The target is a DUF2283 domain-containing protein.

Target sequence: MRKIKYSKDVDILLIELSDKPIDYAEEEGQLIIHFSKEGEPVLIEILDAKDFIINSLSSLLKEEEVIIP

Starting minibinder sequence: MKEKLIEILKKLIEAAKNGDEEKIMNSIKDLMDVLYEEMDNEDVVDFYLKEFKKSGGSIKKFLKSMLGENPSESEKAFMILMFEAALLKKAQ

The two are predicted to dock like this:
Amino acid sequence: MRKIKYSKDVDILLIELSDKPIDYAEEEGQLIIHFSKEGEPVLIEILDAKDFIINSLSSLLKEEEVIIP
Amino acid sequence: MKEKLIEILKKLIEAAKNGDEEKIMNSIKDLMDVLYEEMDNEDVVDFYLKEFKKSGGSIKKFLKSMLGENPSESEKAFMILMFEAALLKKAQ
Repeated sequence: MRKIKYSKDVDILLIELSDKPIDYAEEEGQLIIHFSKEGEPVLIEILDAKDFIINSLSSLLKEEEVIIP
Repeated sequence: MKEKLIEILKKLIEAAKNGDEEKIMNSIKDLMDVLYEEMDNEDVVDFYLKEFKKSGGSIKKFLKSMLGENPSESEKAFMILMFEAALLKKAQ
């Protein structure tokens, strides 16, 4: 089961994918993805999580056509 | 599933506006479960994994390949959550 934490003090949403050690990270906008040495995603951080939820995700609701498989 | 996704997003937005940490966490869990169920189509999962591999493991290139030249922040974030769900589905 995925482990999800929200850190109120820094407003960061954390999504833990695996127990593997983190080796490196990739950043894109407010997203930080940490990877294992083998290149497997280990942890996702969403910075400014309230803004992401309130503003970015609400845009998805209005557009309906945003990528949903 | 689209209607269920919309319901979860509305709950998550309300929880964020109220600053309800527990409700935020529970709604994110529900969101990921819905996205995980959307990955029942193995062709979609294989497509996501193939495109990420073609991008050399670069998040920036992957997002450009999937979303085009100038995706919004919300489009990028949602695509990463979808890719994450695909990874979890393939690992099982």

Every structure and outcome here came from computing and comparing predictions, and none was measured.

## Variant 1: positions 29, 59 and 80

With glutamate in place of Lys29, alanine in place of Ile59 and glycine in place of Ile80, the binder was predicted to bind less tightly than its parent, the starting design. It could not be placed reliably on the target. Both isoleucines had rested on target strands, Ile59 against the target's Glu26, Glu28 and Ile33, and Ile80 against its Leu31, so trimming them may have removed useful packing.

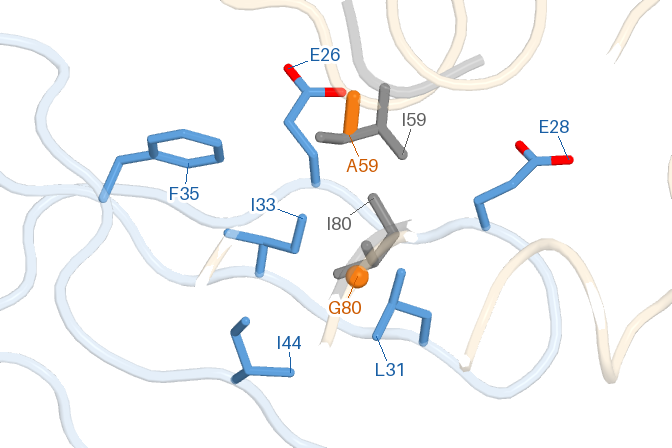
Alanine in place of Ile59 and glycine in place of Ile80, old side chains gray and new orange, with target residues including Glu28, Leu31 and Ile33 in blue. Dashes in these pictures mark polar contacts in a single prediction; the description keeps to bonds found in a majority of the models.

## Variant 2: positions 5, 16 and 29

Histidine in place of Leu5, leucine in place of Ala16 and glutamate in place of Lys29 were together modelled as strongly affinity-lowering. No dependable pose emerged. The binder's small Ala16 had fitted against the target's helical Ile53 and Ile54, where leucine may have lacked room, though the other swaps could share the blame.

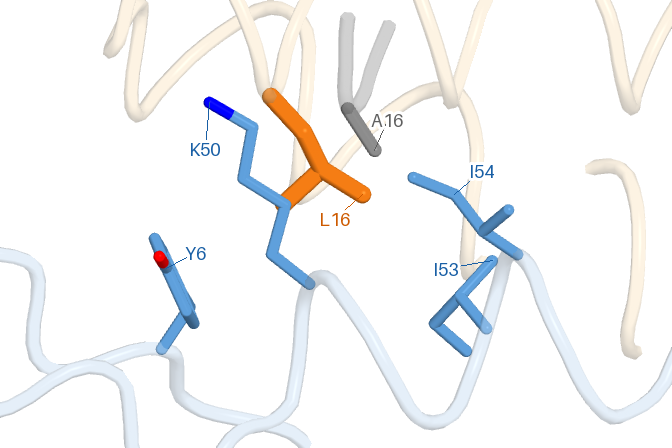
Leucine in place of Ala16, with the target's Tyr6, Lys50, Ile53 and Ile54.

## Variant 3: position 60

When the binder carried arginine in place of Lys60, its predicted affinity held steady. Lysine had only grazed the target's Glu28, whereas arginine lay against it and formed a salt bridge. Surface charge pairs compete with water, which may explain why this one added so little. The parent was kept.

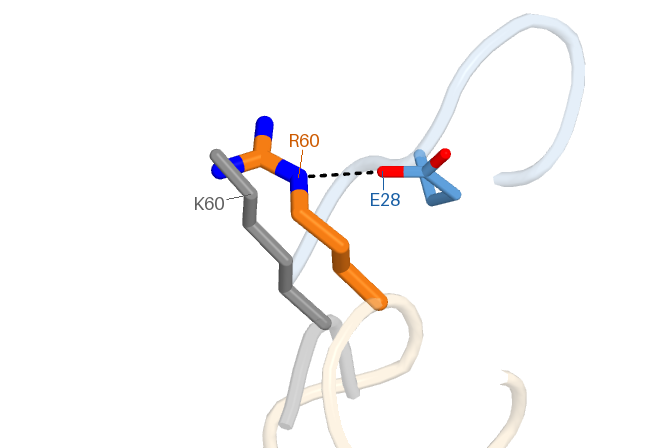
Arginine in place of Lys60, with the target's Glu28.

## Variant 4: positions 21, 36 and 74

With aspartate in place of Glu21, isoleucine in place of Tyr36 and methionine in place of Ser74, modelled engagement of the target waned. In the parent, Glu21 had touched the target's Tyr6 and Lys8, and Ser74 had hydrogen-bonded to the backbone of the target's Ser56. Methionine has no hydroxyl for that bond, but the new pose was too uncertain to establish a cause.

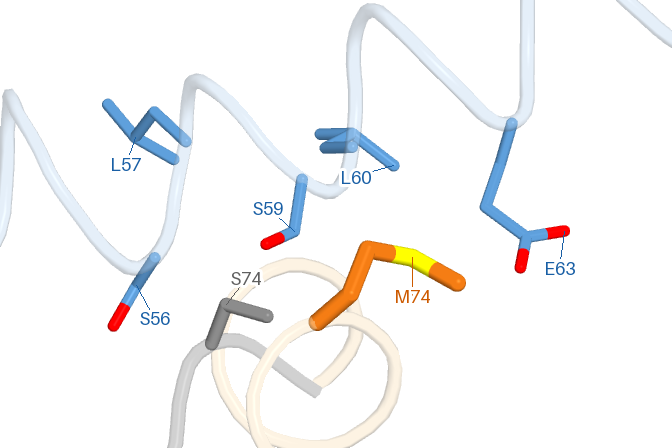
Methionine in place of Ser74, with the target's Ser56, Ser59 and Leu60.

## Variant 5: positions 12, 39 and 78

For histidine in place of Leu12, arginine in place of Met39 and isoleucine in place of Phe78, computed affinity declined steeply relative to the parent. The binder's Leu12 and Phe78 had covered the target's Ile53 and Leu60, respectively. Disturbing both hydrophobic contacts may have loosened the hold on that helix, although no trustworthy pose was available to show it.

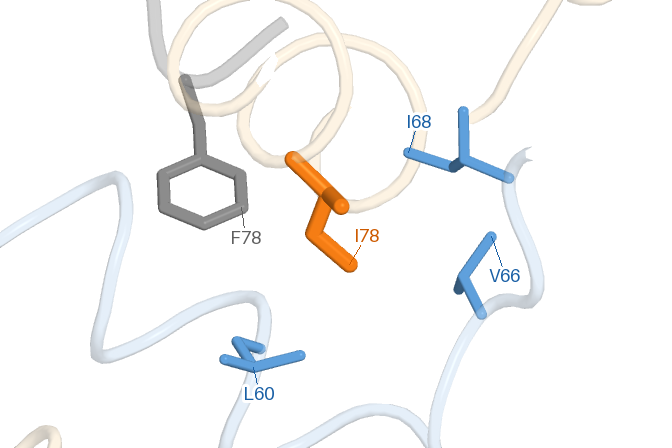
Isoleucine in place of Phe78, with the old binder laid onto the new pose and the target's Leu60, Val66 and Ile68.

## Variant 6: position 84

The variant with phenylalanine in place of Glu84 was predicted to bind far more tightly than the parent. Glutamate, on the binder's fifth helix, had sat against the target's nonpolar Ile15 and Ile44. The ring instead met the target's Leu31, Ile44 and Ile46, while the binder's Ile28 and Met32 picked up the target's Ile15.

Burying a charge means stripping away its water, so a hydrophobic side chain probably suited this patch much better. This variant became the parent.

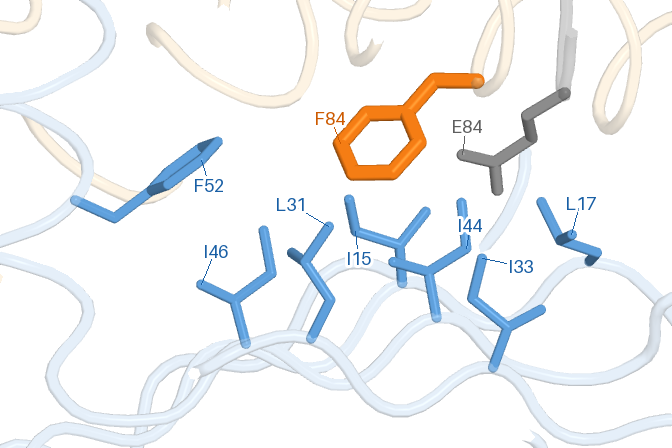
Phenylalanine in place of Glu84, with the target's Ile15, Leu31, Ile44 and Ile46.

## Variant 7: positions 60, 71 and 74

The combination of arginine in place of Lys60, alanine in place of Pro71 and aspartate in place of Ser74 was predicted to lower affinity. In the new parent, the backbone of Ser74 had hydrogen-bonded to the target's Ser59. Aspartate lost that bond and the contact with the target's Glu63, perhaps through charge repulsion. The other swapped positions showed no change in contacts.

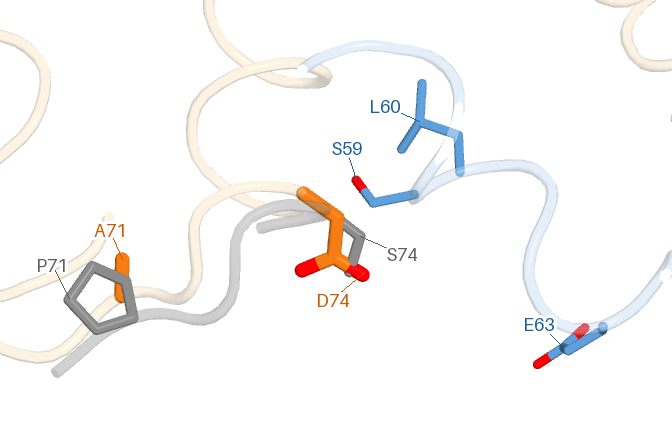
Aspartate in place of Ser74 and alanine in place of Pro71, with the target's Ser59, Leu60 and Glu63.

## Variant 8: position 12

When the binder carried only histidine in place of Leu12, its expected affinity fell. Histidine, on the first helix, kept leucine's contact with the target's Ile53, reached its Ile54 and hydrogen-bonded to its Lys50 backbone. However, the binder shifted, and its Leu9 and Ile13 lost contacts farther along the target helix. The new bond apparently did not pay for that rearrangement.

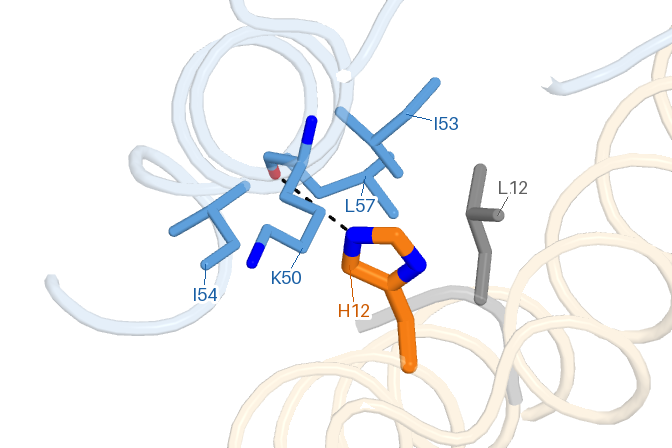
Histidine in place of Leu12, with the target's Lys50, Ile53 and Ile54.

## Variant 9: positions 74, 81 and 90

With leucine in place of Ser74, tyrosine in place of Leu81 and phenylalanine in place of Lys90, predicted engagement weakened. The binder's Tyr81 gained a hydrogen bond to the target's Ser56 but left its Leu60. Position 74 lost its bond to the target's Ser59, and position 90 let go of the target's Pro41. Any of these fifth-helix changes could have contributed.

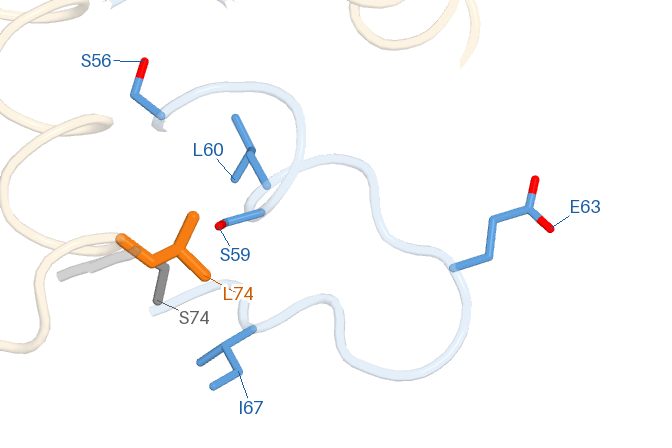
Leucine in place of Ser74, with the target's Ser59, Leu60 and Glu63.

## Variant 10: positions 12, 31 and 83

For lysine in place of Leu12, tyrosine in place of Leu31 and leucine in place of Phe83, computed affinity dropped below the parent's. The pose moved, and the new tyrosine reached the target's Ile53 and Leu57. Yet binder positions 12 and 83 came away from the target's Ile53 and Ile33, respectively, suggesting that the lost hydrophobic packing outweighed the gain.

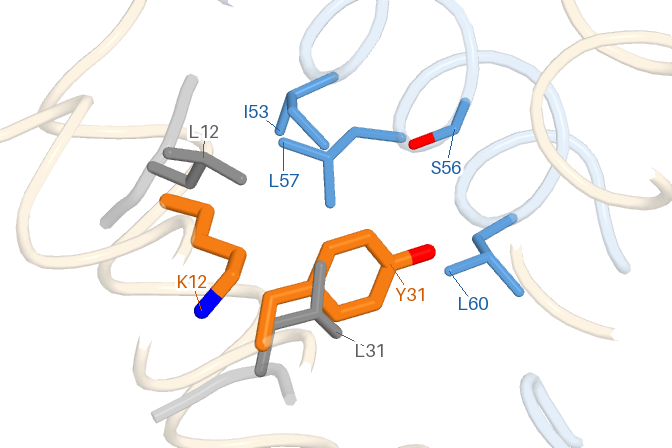
Tyrosine in place of Leu31 and lysine in place of Leu12, with the old binder laid onto the new pose and the target's Ile53 and Leu57.

## Variant 11: positions 28, 77 and 90

The variant with valine in place of Ile28, valine in place of Ala77 and leucine in place of Lys90 was expected to bind about as tightly as the parent. The binder's Val77 added the target's Ser56 and Leu57 to its contacts, while Val28 lost the target's Ile15 and Leu90 lost the target's Pro41. Gains and losses may have cancelled, and the swaps were not kept.

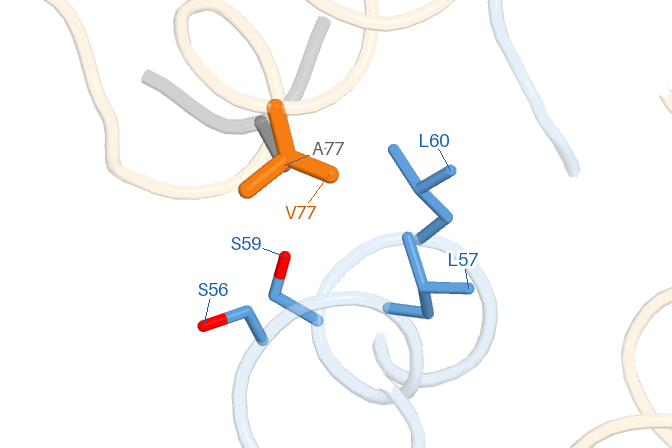
Valine in place of Ala77, with the target's Ser56, Leu57 and Leu60.

## Variant 12: positions 1, 24 and 77

Phenylalanine in place of Met1, phenylalanine in place of Ile24 and tyrosine in place of Ala77 were jointly modelled as sharply affinity-lowering. Binder positions 1 and 77 both left the target's Leu60, and position 24 traded the target's Tyr6 for its Lys50. The binder shifted and shed first-helix contacts, possibly because the added rings did not fit the old arrangement.

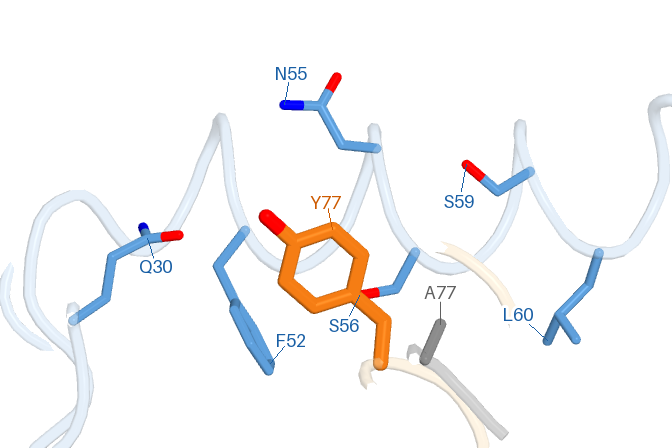
Tyrosine in place of Ala77, with the target's Phe52, Asn55, Ser56 and Leu60.

## Variant 13: positions 16, 17 and 57

When the binder carried methionine in place of Ala16, valine in place of Lys17 and asparagine in place of Gly57, its predicted affinity fell. Methionine reached the target's Tyr6 and Ala49, and asparagine, in a loop, hydrogen-bonded to the target's Gly39 backbone. But both first-helix positions lost the target's Ile54 as the pose changed, again hinting that position 16 had little room.

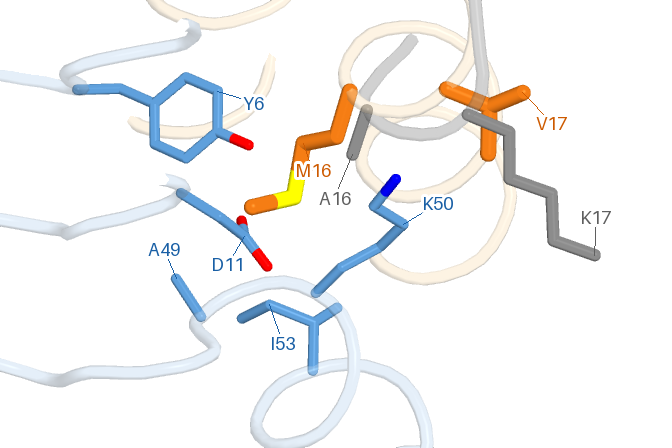
Methionine in place of Ala16 and valine in place of Lys17, with the old binder laid onto the new pose and the target's Tyr6, Ala49, Lys50 and Ile53.

## Variant 14: positions 33, 74 and 81

With leucine in place of Asp33, threonine in place of Ser74 and phenylalanine in place of Leu81, modelled engagement waned greatly. The new leucine merely brushed the target's Met1. Threonine, though similar to serine, did not preserve the bond to the target's Ser59, and phenylalanine exchanged the target's Leu60 for its Phe52. These changes echoed variant 9 but did not explain the larger drop.

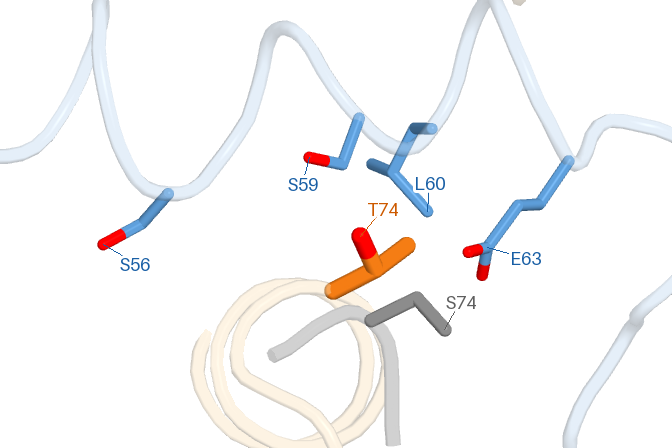
Threonine in place of Ser74, with the target's Ser59, Leu60 and Glu63.

## Variant 15: positions 9, 84 and 92

For tyrosine in place of Leu9, tryptophan in place of Phe84 and aspartate in place of Gln92, computed affinity sank far below the parent's. Tyrosine kept leucine's partners, and position 92 had little contact to lose. Tryptophan left the target's Leu31 and Ile44 for its Leu13 and Ile15, while the binder's Ile28 and Met32 lost that same Ile15. The larger ring may have crowded the patch.

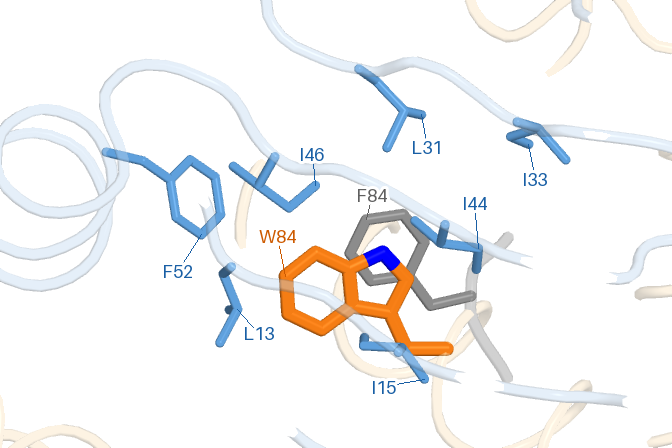
Tryptophan in place of Phe84, with the target's Leu13, Ile15, Leu31, Ile44 and Ile46.

## Variant 16: positions 9, 60 and 84

With glycine in place of Leu9, arginine in place of Lys60 and isoleucine in place of Phe84, the binder was predicted to bind more tightly than the parent. Isoleucine kept position 84 hydrophobic, against the target's Ile15, Ile44 and Ile46, while arginine only skimmed the target's Glu28. Glycine gave up most of leucine's packing on the target helix, but the binder resettled: its Leu5 met the target's Leu57, and its Lys2 formed a salt bridge with the target's Glu63.

No single swap could be credited, and all three passed into the new parent.

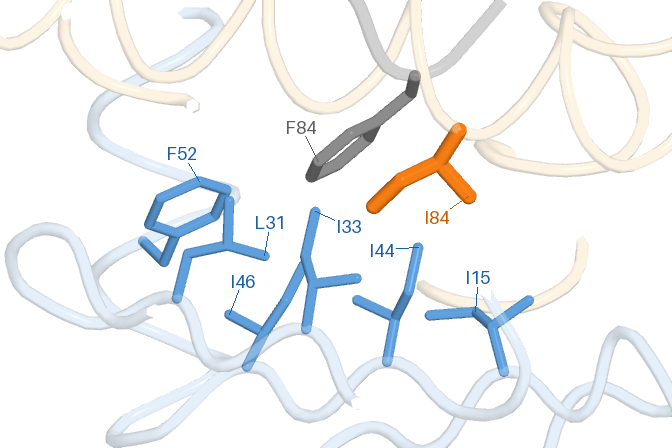
Isoleucine in place of Phe84, with the target's Ile15, Ile44 and Ile46.

## Variant 17: positions 12, 29 and 77

Histidine in place of Leu12, methionine in place of Lys29 and lysine in place of Ala77 were together modelled as affinity-enhancing. Histidine retained the target's Ile53 and Ile54 and hydrogen-bonded to its Lys50 backbone. Methionine gained the target's Ile4, and lysine added a hydrogen bond to the target's Gln30 while staying against its Phe52 and Ser56.

The same histidine had hurt in variant 8. The resettled parent may have accommodated it better, or its companions may have covered its cost. All three were kept.

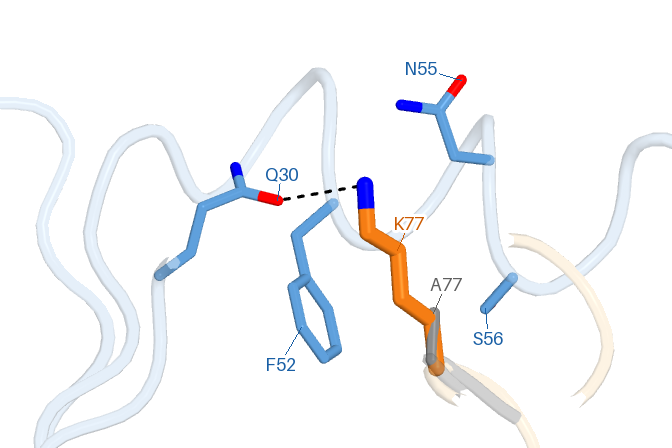
Lysine in place of Ala77, with the target's Gln30, Phe52 and Ser56.

## What the predictions favored

Variant 17 was the best overall, with predicted binding far stronger than at the start. It carried Gly9, His12, Met29, Arg60, Lys77 and Ile84.

Final sequence: MKEKLIEIGKKHIEAAKNGDEEKIMNSIMDLMDVLYEEMDNEDVVDFYLKEFKKSGGSIRKFLKSMLGENPSESEKKFMILMFIAALLKKAQ

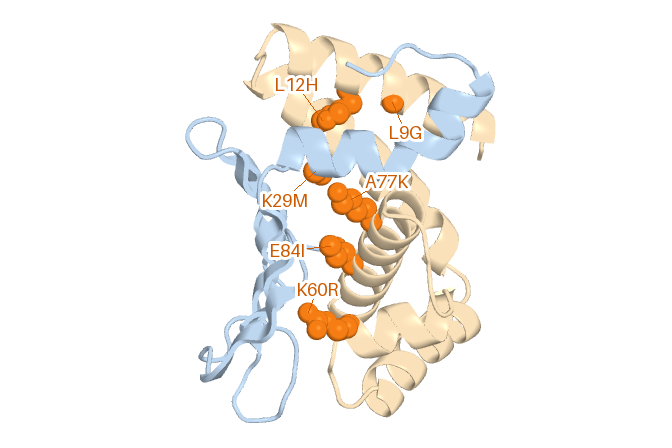
The whole final complex, target pale blue and binder pale orange, with side chains that differ from the start as orange spheres.

Above all, the predictions favored a hydrophobic side chain at binder position 84, facing the target's nonpolar strands. Phenylalanine there gave the only gain traced to a single swap, and isoleucine served in the best design. The binder's Met25, Ile28, Met29, Met32, Ile59, Ile80 and Leu88 extended this nonpolar cover, while its Leu5, Ile13, Phe78 and Leu81 lay along the target helix.

Around that core, the favored design used polar side chains that could both pack and hydrogen-bond, at positions 12 and 77, although histidine at 12 succeeded only in combination. Positive residues at binder positions 2 and 60 met target glutamates, but arginine at 60 brought no clear gain alone.

The predictions also leaned toward keeping the binder's small Ala16 and Ser74 and its aliphatic Leu81, since every variant that replaced them fared worse, always alongside other swaps. They argued against glutamate at 84 and, less certainly, against tryptophan there, several added aromatic rings at once, or trimming the binder's Ile59 and Ile80. A new hydrogen bond was no assurance of better predicted binding when packing elsewhere was lost.